A strand edge beside a helix poses a mixed chemical problem: backbone groups need hydrogen-bond partners, oily side chains need cover, and charged ones need water or a countercharge. Here that surface belongs to a transposase, or possibly one domain of it, and the binder is an antibody Fv.

Target: MSAPIVVHHSAPTGGRVVTINGEMVGLVHDDHGLIELLRRAGVYDAEHCLDDPHWIEWHGGPAHRYEAA

Starting design: VH: EVQLQQSGAELVKPGASVKLSCTASGFDITEGSIHWVKQRPEQGLEWIGRIIPSTGDTRYDPKFQGKATITADTSSNSAYLQVSSLTSEDTAVYYCARPDDDNGVLAYWGQGTSVTVSS VL: DIQMTQTTSSLSASLGDRVTISCRASQDDLGVPNWYQQKPDGTVKLLIYYIAELDSGVPSRFSGSGSGTDYSLTISNLEQEDVATYFCQQVVLFIYTFGGGTKLEIK

The predicted pose of the binder on its target:
């Protein structure tokens, strides 16, 4: 069962697209941006989700890294 | 092959309602979401909203709250857009669209349904 | 509300030209700009997603760029089949917003 939050591979210009249940939410450039985006999307306790594989998957690159590929 | 087939053109009177259909083939609508987009004559595209047919969950652009109602029937693999209290502002082509499973972007579009509101 | 502005509503260019279509988001937000092509017959197709990623089957003469609030679509070596209206589109917090479109014609 895949996690509801997906942080996709880095865009060519940097940053990573985020989806929740397959729906686009936004583009983020660091963990602070990700946490703010998730909070605005209604994810409670977003700070504690970033390393919980039940809640979040990091595709195509290491967690917490946002540099252009 | 993913395809979205939309119902035919509608000519309707002001004050009435219209219900447009979008039937999927090549995929099951419960696997994702179905979106609706409006385009008035010689104008741009406006997102109306979307439904997640597996849960019935809907989301609308605030401009269309109370004006548009999106539903789905999983047994017919179809989604519907109802537009109520029709005025000349509702004269438009209405598209349905489906996001790509991998990137979430509206990659698959129906052919559009023309609605004309005329007294 | 996020608004996407394409200040150029109509653009004429010659075959072989390099054409740039601009799009501005009303806020420096966490949006993800995409680009769509609508042919004269009404057919809508995704061209570019995530700012600069070409959709499958899109010719390499199309490219996207930008950051912050300012984004652009570039068509190098313009061809007759590129006659269309081009829309930028952004998604933020599940809300989809399209620009007003730029109609491209060949003179």
């Amino acid at each position: 069962m895949s996690a509801p939050i997906v942080v996709h591979h880095s865009a060519p210009t940097g940053g990573r697209v985020v989806t929740i249940n397959g729906e686009m939410v936004g583009l983020v450039h660091d963990d602070h941006g990700l946490i703010e985006l998730l909070r605005r999307a209604g994810v409670y306790d977003a700070e504690h989700c970033l390393d919980d594989p039940h809640w979040i998957e990091w595709h195509g690159g290491p967690a917490h890294r946002y540099e252009a590929a | 092959e993913v395809q979205l087939q939309q119902s035919g053109a509608e000519l309707v009177k002001p004050g009435a309602s219209v219900k447009l259909s979008c039937t999927a083939s090549g995929f099951d609508i419960t696997e994702g979401s179905i979106h609706w987009v409006k385009q008035r004559p010689e104008q741009g595209l406006e997102w109306i909203g979307r439904i997640i047919p597996s849960t019935g969950d809907t989301r609308y652009d605030p401009k269309f709250q109370g004006k548009a109602t999106i539903t789905a029937d999983t047994s017919s693999n179809s989604a519907y857009l109802q537009v109520s209290s029709l005025t000349s502002e509702d004269t438009a082509v209405y598209y349905c669209a489906r996001p790509d499973d991998d990137n979430g972007v509206l990659a698959y579009w129906g052919q559009g349904t023309s609605v004309t509101v005329s007294s | 509300d996020i608004q996407m502005t394409q200040t150029t509503s109509s653009l004429s260019a010659s075959l072989g030209d390099r054409v740039t279509i601009s799009c501005r988001a009303s806020q420096d937000d966490l949006g993800v700009p995409n680009w769509y092509q609508q042919k004269p017959d009404g057919t809508v197709k995704l061209l570019i997603y995530y700012i600069a990623e070409l959709d499958s089957g899109v010719p390499s003469r199309f490219s996207g760029s930008g950051s912050g609030t300012d984004y652009s679509l570039t068509i190098s070596n313009l061809e007759q089949e590129d006659v269309a209206t081009y829309f930028c589109q952004q998604v933020v917090l599940f809300i989809y917003t399209f620009g007003g479109g730029t109609k491209l014609e060949i003179k």

Both structures and binding verdicts come from computation, with nothing measured. H: and L: mark the binder's heavy and light chains, numbered sequentially rather than by an antibody scheme; unprefixed residues are the target's. Each design is made from, and compared with, the best design so far.

Problem. L:Phe94 in CDR-L3 rests against Ile20, Glu23, Val25 and Ala41. Does L:F94V damage the interface?

Solution. No, predicted binding holds, though without a gain the starting design stays. Valine keeps only the Glu23 packing, but a backbone hydrogen bond to Met24 appears and may compensate.

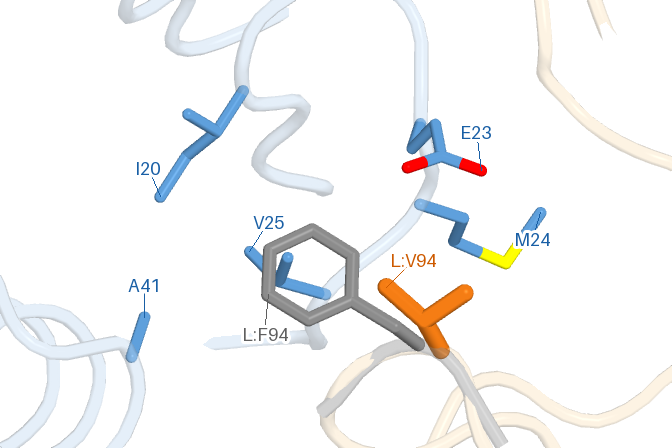
L:F94V beside Ile20, Glu23, Met24, Val25 and Ala41, with the old side chain gray, the new one orange and target residues blue. In every panel, a dashed line is a polar contact in that particular model; the text follows the consensus of the predictions, so the two can differ.

Problem. In CDR-H3, H:Asp102 grazes His8 and H:Asn103 grazes Met24. In CDR-L1, L:Leu30 touches Leu37 and pairs its backbone with Leu27. H:D102E, H:N103T and L:L30G together: keep or toss?

Solution. Keep; predicted binding improves, and all three carry forward. H:Glu102 hydrogen-bonds to His8 through backbone, H:Thr103 still grazes Met24, and L:Gly30 retains the Leu27 bond without touching Leu37. No single change can take the credit.

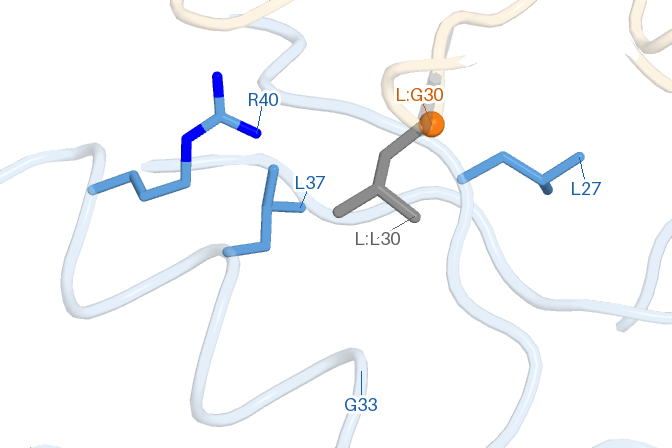
L:L30G with Leu27, Gly33, Leu37 and Arg40.

Problem. L:Leu93 pairs its backbone with Val25 and lies against helix residues Leu37, Arg40 and Ala41. Can I order L:L93T without worrying about binding?

Solution. No, binding likely drops. Threonine keeps the Val25 bond and Arg40 contact, and L:Asp29 gains a backbone hydrogen bond with Arg40. The shorter, more polar side chain leaves Leu37 and Ala41, however, probably giving up useful hydrophobic burial.

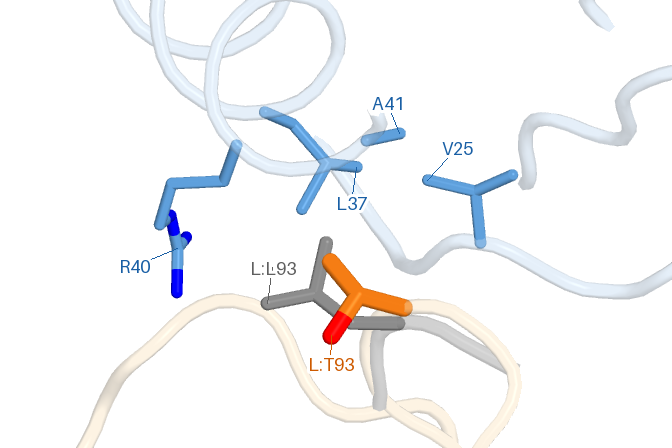
L:L93T with Val25, Leu37, Arg40 and Ala41.

Problem. H:Glu102 bonds to His8, L:Tyr50 in CDR-L2 touches Val17, and L:Phe94 meets Ile20, Glu23, Val25 and Ala41. Where does combining H:E102P, L:Y50S and L:F94Y leave the design?

Solution. Behind the best design so far, by prediction. Proline packs against His8, serine finds no lasting contact, and tyrosine keeps only Glu23 and Val25. H:Val105 also leaves Met24, and L:Val32 leaves Val17 and Gly26. Thinner packing may explain the loss, but the blame cannot be divided.

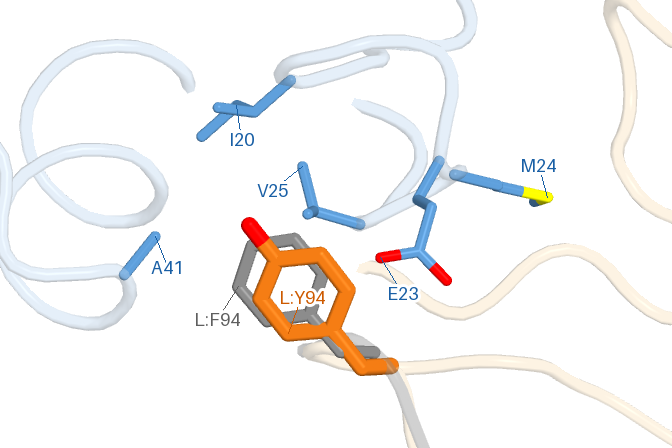
L:F94Y with Ile20, Glu23, Met24, Val25 and Ala41.

Problem. H:Arg50 in CDR-H2 forms a salt bridge with Glu23. Could you say whether H:R50L is favourable?

Solution. No, it is predicted to be unfavourable. Leucine hardly reaches Glu23. H:Ser33 supplies a hydrogen bond instead, but a neutral hydroxyl apparently cannot replace the positive charge.

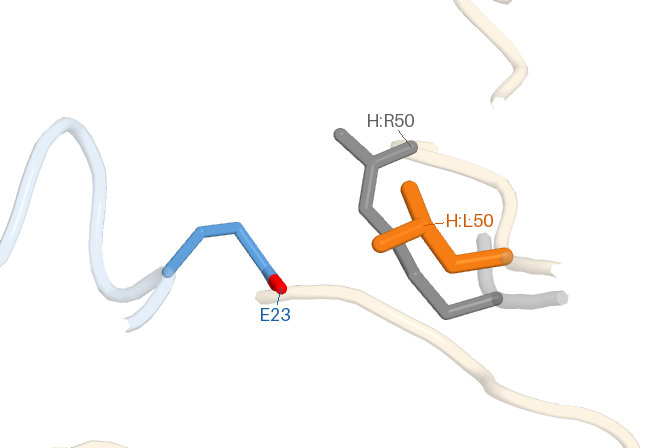
H:R50L with Glu23.

Problem. L:Leu93 bonds to Val25 and covers Leu37, Arg40 and Ala41. Would L:L93R harm the interface?

Solution. Yes, binding likely suffers badly. The new arginine sits close to Arg40, and leucine's contacts vanish, along with the L:Asp29 salt bridge to Arg40 and L:Val32's contact with Gly26. Charge repulsion probably compounds the loss of hydrophobic cover.

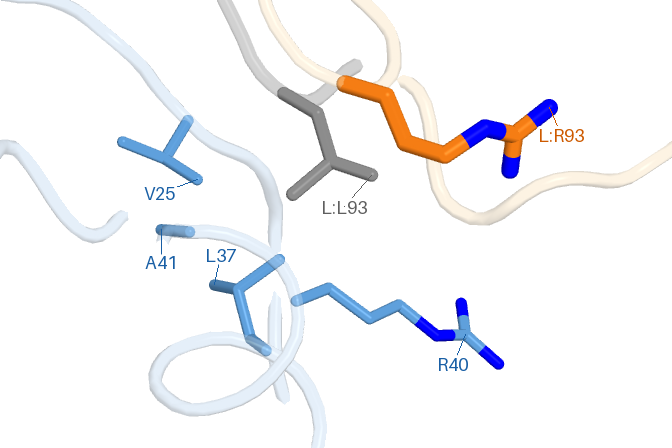
L:L93R with Val25, Leu37, Arg40 and Ala41.

Problem. L:Tyr96 in CDR-L3 only brushes Met24. L:Y96F: keep or toss?

Solution. Keep; predicted binding improves greatly, making this the best design so far. Phenylalanine packs against Met24, although L:Val32 leaves Leu27 and L:Leu93 leaves Leu37. Removing the hydroxyl plausibly lets the ring settle against methionine without burying a polar group.

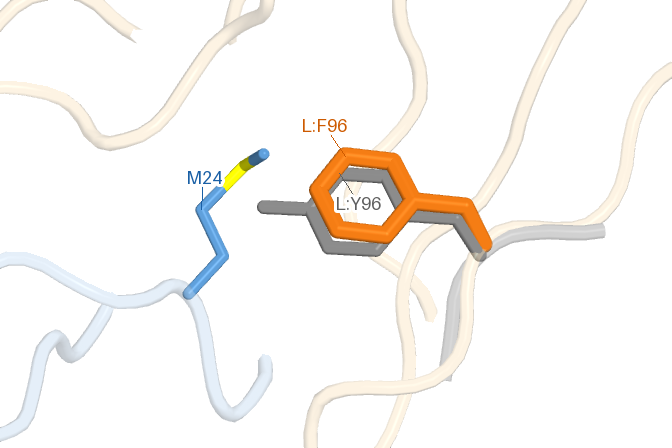
L:Y96F with Met24.

Problem. H:Thr103 lightly touches Thr19, Gly22 and Met24. Is H:T103I safe to order?

Solution. No, binding is expected to drop sharply. Isoleucine merely brushes Thr19 and Met24, while L:Val32 regains Leu27 and L:Phe96 loses Met24. The local contacts explain little; the larger side chain may shift how the binder sits.

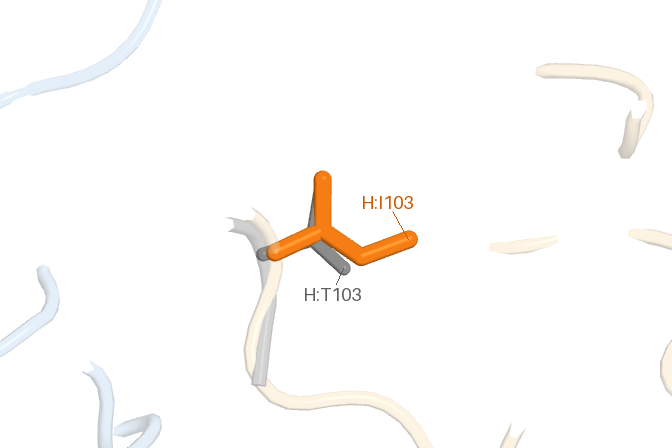
H:T103I, with no target residue near enough to draw.

Problem. L:Val32 touches Val17, Met24 and Gly26, L:Val91 touches Met24, and L:Leu93 bonds to Val25 while meeting Arg40 and Ala41. Where does a design with L:V32I, L:V91I and L:L93D stand?

Solution. Far behind in predicted binding. No reliable pose emerges, so its contacts cannot be read. Crowding around Met24 or a charge in leucine's hydrophobic spot could be responsible, but neither is isolated.

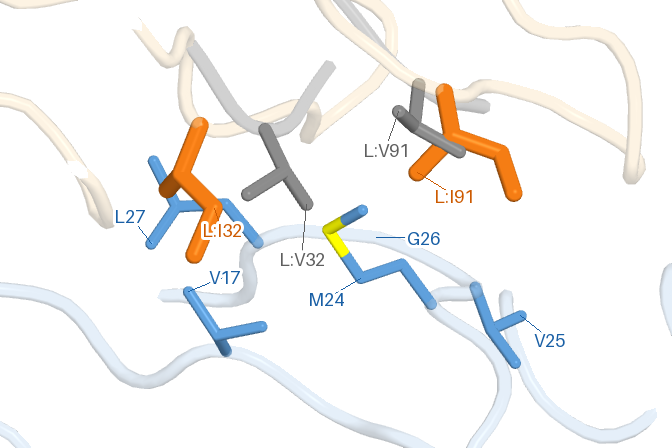
L:V32I and L:V91I, overlaid on the earlier design's pose, with Val17, Met24, Val25, Gly26 and Leu27.

Problem. H:Gly104 in CDR-H3 skims Gly22 and Met24. May I ask whether H:G104A helps binding?

Solution. No, the prediction is unfavourable. Alanine packs against Met24, and contacts form from L:Val32 to Leu27 and L:Glu53 to Pro12. But L:Phe96 loses Met24 and L:Tyr50 loses His8, suggesting that the added methyl displaces better packing.

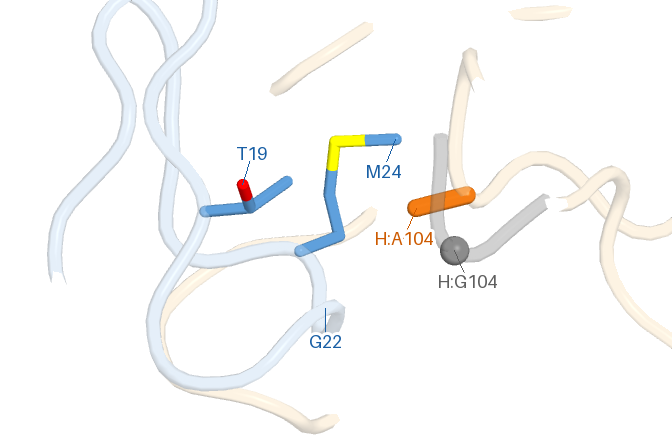
H:G104A with Thr19, Gly22 and Met24.

Problem. L:Gly31 in CDR-L1 makes glancing contact with Leu27. Does L:G31A damage the interface?

Solution. Yes, binding likely suffers heavily. Alanine still just grazes Leu27. L:Val32 picks up Leu27 and L:Glu53 hydrogen-bonds to His9, but L:Phe96 comes off Met24. The loop may need a backbone shape that glycine adopts most easily.

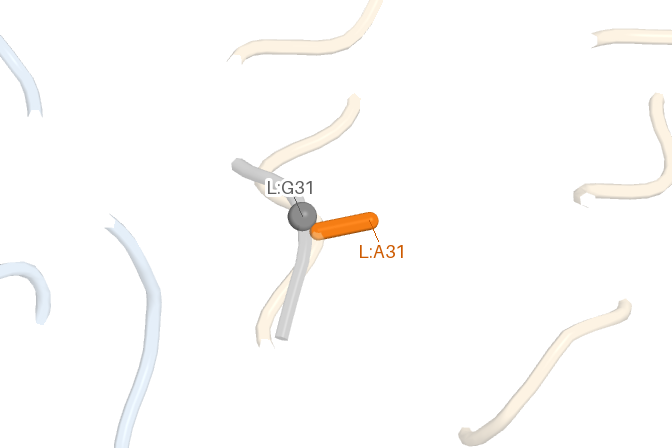
L:G31A, with no target residue within drawing range.

Problem. H:Thr103 sits at the fringe of Thr19, Gly22 and Met24. H:T103M: keep or toss?

Solution. Toss; predicted binding worsens. Methionine reaches His8 and L:Val32 touches Leu27, but L:Phe94's backbone bond with Met24 and L:Phe96's packing there disappear. As with isoleucine, a larger hydrophobic residue seems to unsettle the fit around Met24.

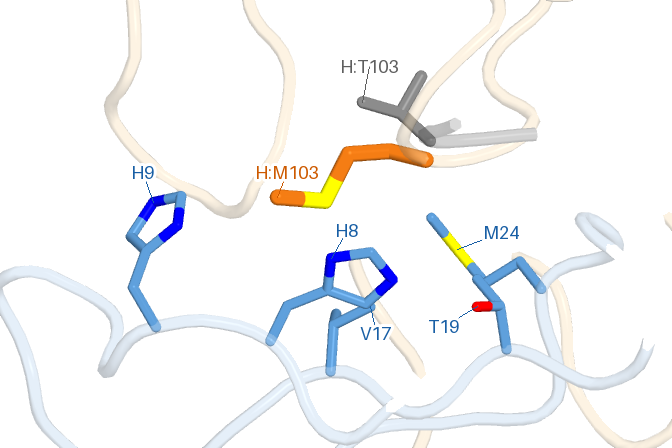
H:T103M with His8, His9, Val17, Thr19 and Met24.

Problem. L:Gly31 scarcely meets Leu27. Can I order L:G31T without risking binding?

Solution. No, binding likely falls steeply. Threonine packs against Met24 and Gly26, L:Val32 trades Val17 and Met24 for Leu27, and L:Ser67 reaches Thr13. The backbone bond between L:Gly30 and Leu27 breaks. Together with the alanine result, this suggests the loop tolerates a side chain here poorly.

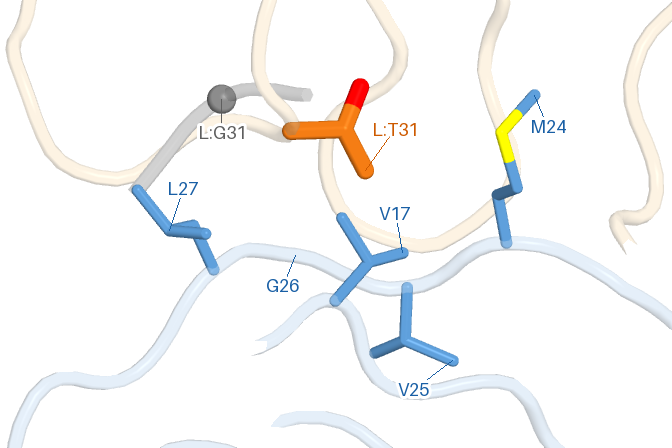
L:G31T with Val17, Met24, Val25, Gly26 and Leu27.

Problem. H:Arg50 pairs its charge with Glu23. Where does H:R50Q stand against the best design so far?

Solution. Far behind, as modelled. Glutamine hardly touches Glu23. H:Ser33 again steps in and L:Val32 gains Leu27, but Met24 loses its L:Phe94 bond and L:Phe96 packing. Polar and oily replacements both do worse, pointing to a need for the charge.

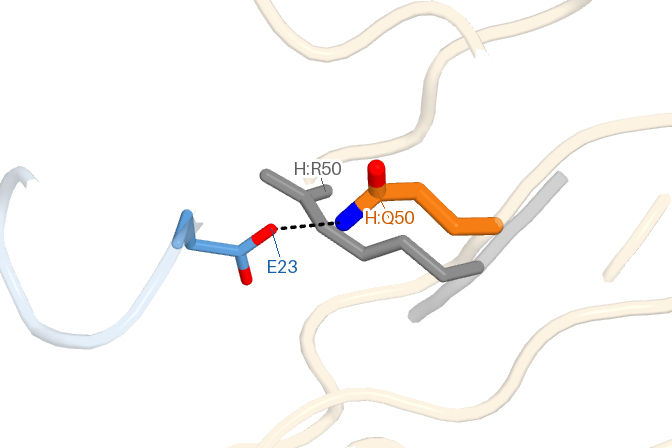
H:R50Q with Glu23.

Problem. L:Tyr50 spans His8, Val17 and Met24. Could you say whether L:Y50I is favourable?

Solution. No, it is computed to be unfavourable. Isoleucine keeps only Val17. Contacts lapse from H:Val105 to Met24, L:Val32 to Val17 and L:Ala52 to Pro12, despite gains at Arg40, Leu27 and, through L:Glu53, Pro12. A broad ring probably covers this patch better than a compact branched chain.

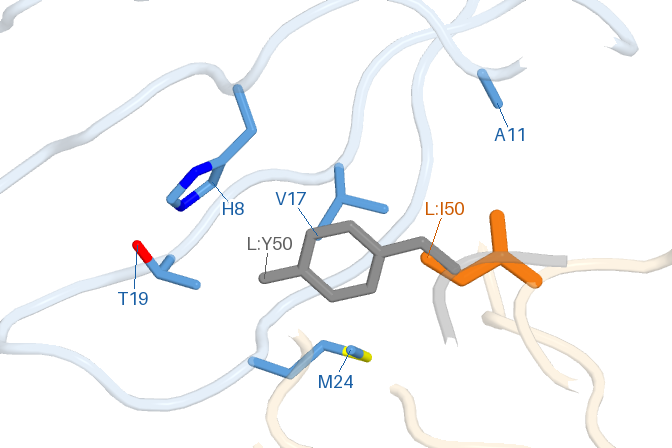
L:Y50I with His8, Ala11, Val17, Thr19 and Met24.

Problem. H:Gly104 skims Gly22 and Met24, L:Asp29 forms a salt bridge with Arg40, and L:Phe96 packs against Met24. Do H:G104A, L:D29L and L:F96Y together harm the interface?

Solution. Yes, binding likely suffers. Alanine meets Met24 and neighbouring contacts shift much as before, while leucine only grazes Leu37 and Arg40, and tyrosine only grazes Met24. Alanine and tyrosine have each fared worse than the residues they replace here, so the result says little about L:D29L.

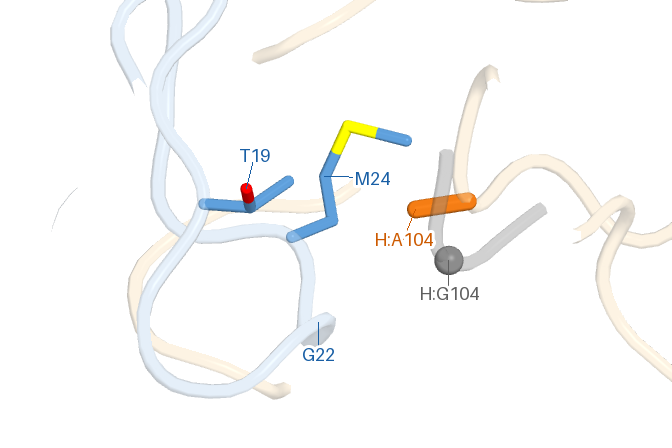
H:G104A with Thr19, Gly22 and Met24.

Problem. L:Val92 in CDR-L3 hardly reaches Val25 and Arg40. L:V92F: keep or toss?

Solution. Keep; predicted binding improves. Phenylalanine lies against Leu37 and Arg40, while the L:Asp29 salt bridge disappears. Covering the helix with a ring apparently outweighs that ion pair.

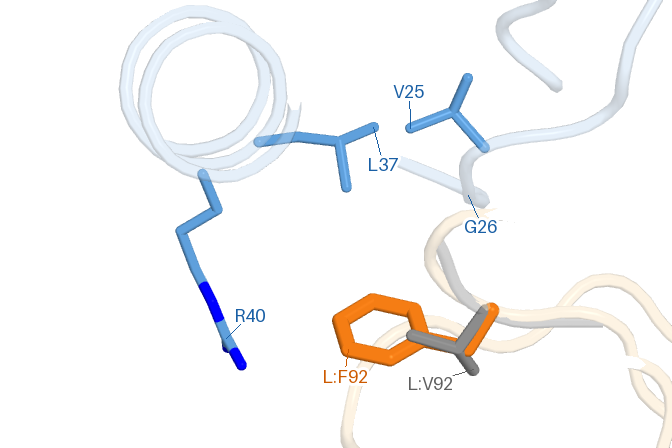
L:V92F with Val25, Gly26, Leu37 and Arg40.

This last design is the best overall, carrying H:D102E, H:N103T, L:L30G, L:Y96F and L:V92F. Its modelled interface is confident, and its predicted binding is far better than the start's.

Final design: VH: EVQLQQSGAELVKPGASVKLSCTASGFDITEGSIHWVKQRPEQGLEWIGRIIPSTGDTRYDPKFQGKATITADTSSNSAYLQVSSLTSEDTAVYYCARPDDETGVLAYWGQGTSVTVSS VL: DIQMTQTTSSLSASLGDRVTISCRASQDDGGVPNWYQQKPDGTVKLLIYYIAELDSGVPSRFSGSGSGTDYSLTISNLEQEDVATYFCQQVFLFIFTFGGGTKLEIK

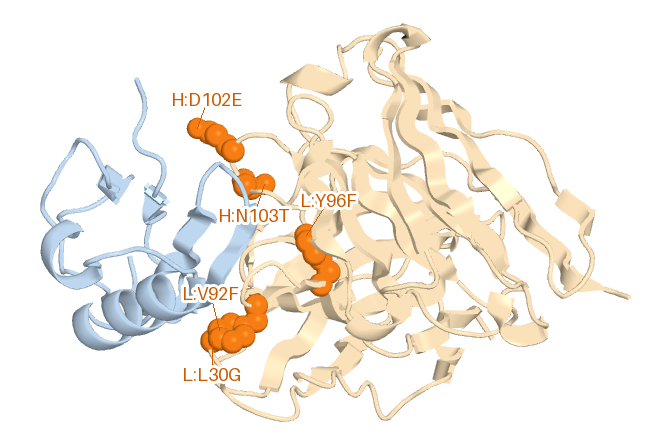
The whole final complex, with the target pale blue, the binder pale orange and side chains that differ from the start as orange spheres.

The predictions favor a binder that surrounds Met24 with hydrophobic side chains: L:Phe96, the L:Tyr50 ring, and valines at L:32, L:91 and H:105. Backbone hydrogen bonds hold the strand, joining L:Gly30 to Leu27, L:Leu93 to Val25, L:Phe94 to Met24 and H:Gly104 to Gly22. Glu23 is best met by the positive charge of H:Arg50, and the helix at Leu37, Arg40 and Ala41 by the large hydrophobic side chains of L:Phe92 and L:Leu93. Position L:94 is more forgiving, accepting valine in the starting design.

They favor keeping glycine at L:31 and H:104, and avoiding larger hydrophobic residues at H:103, a hydroxyl on the L:96 ring, neutral replacements for H:Arg50, and polar or charged residues at L:93, especially a positive charge beside Arg40.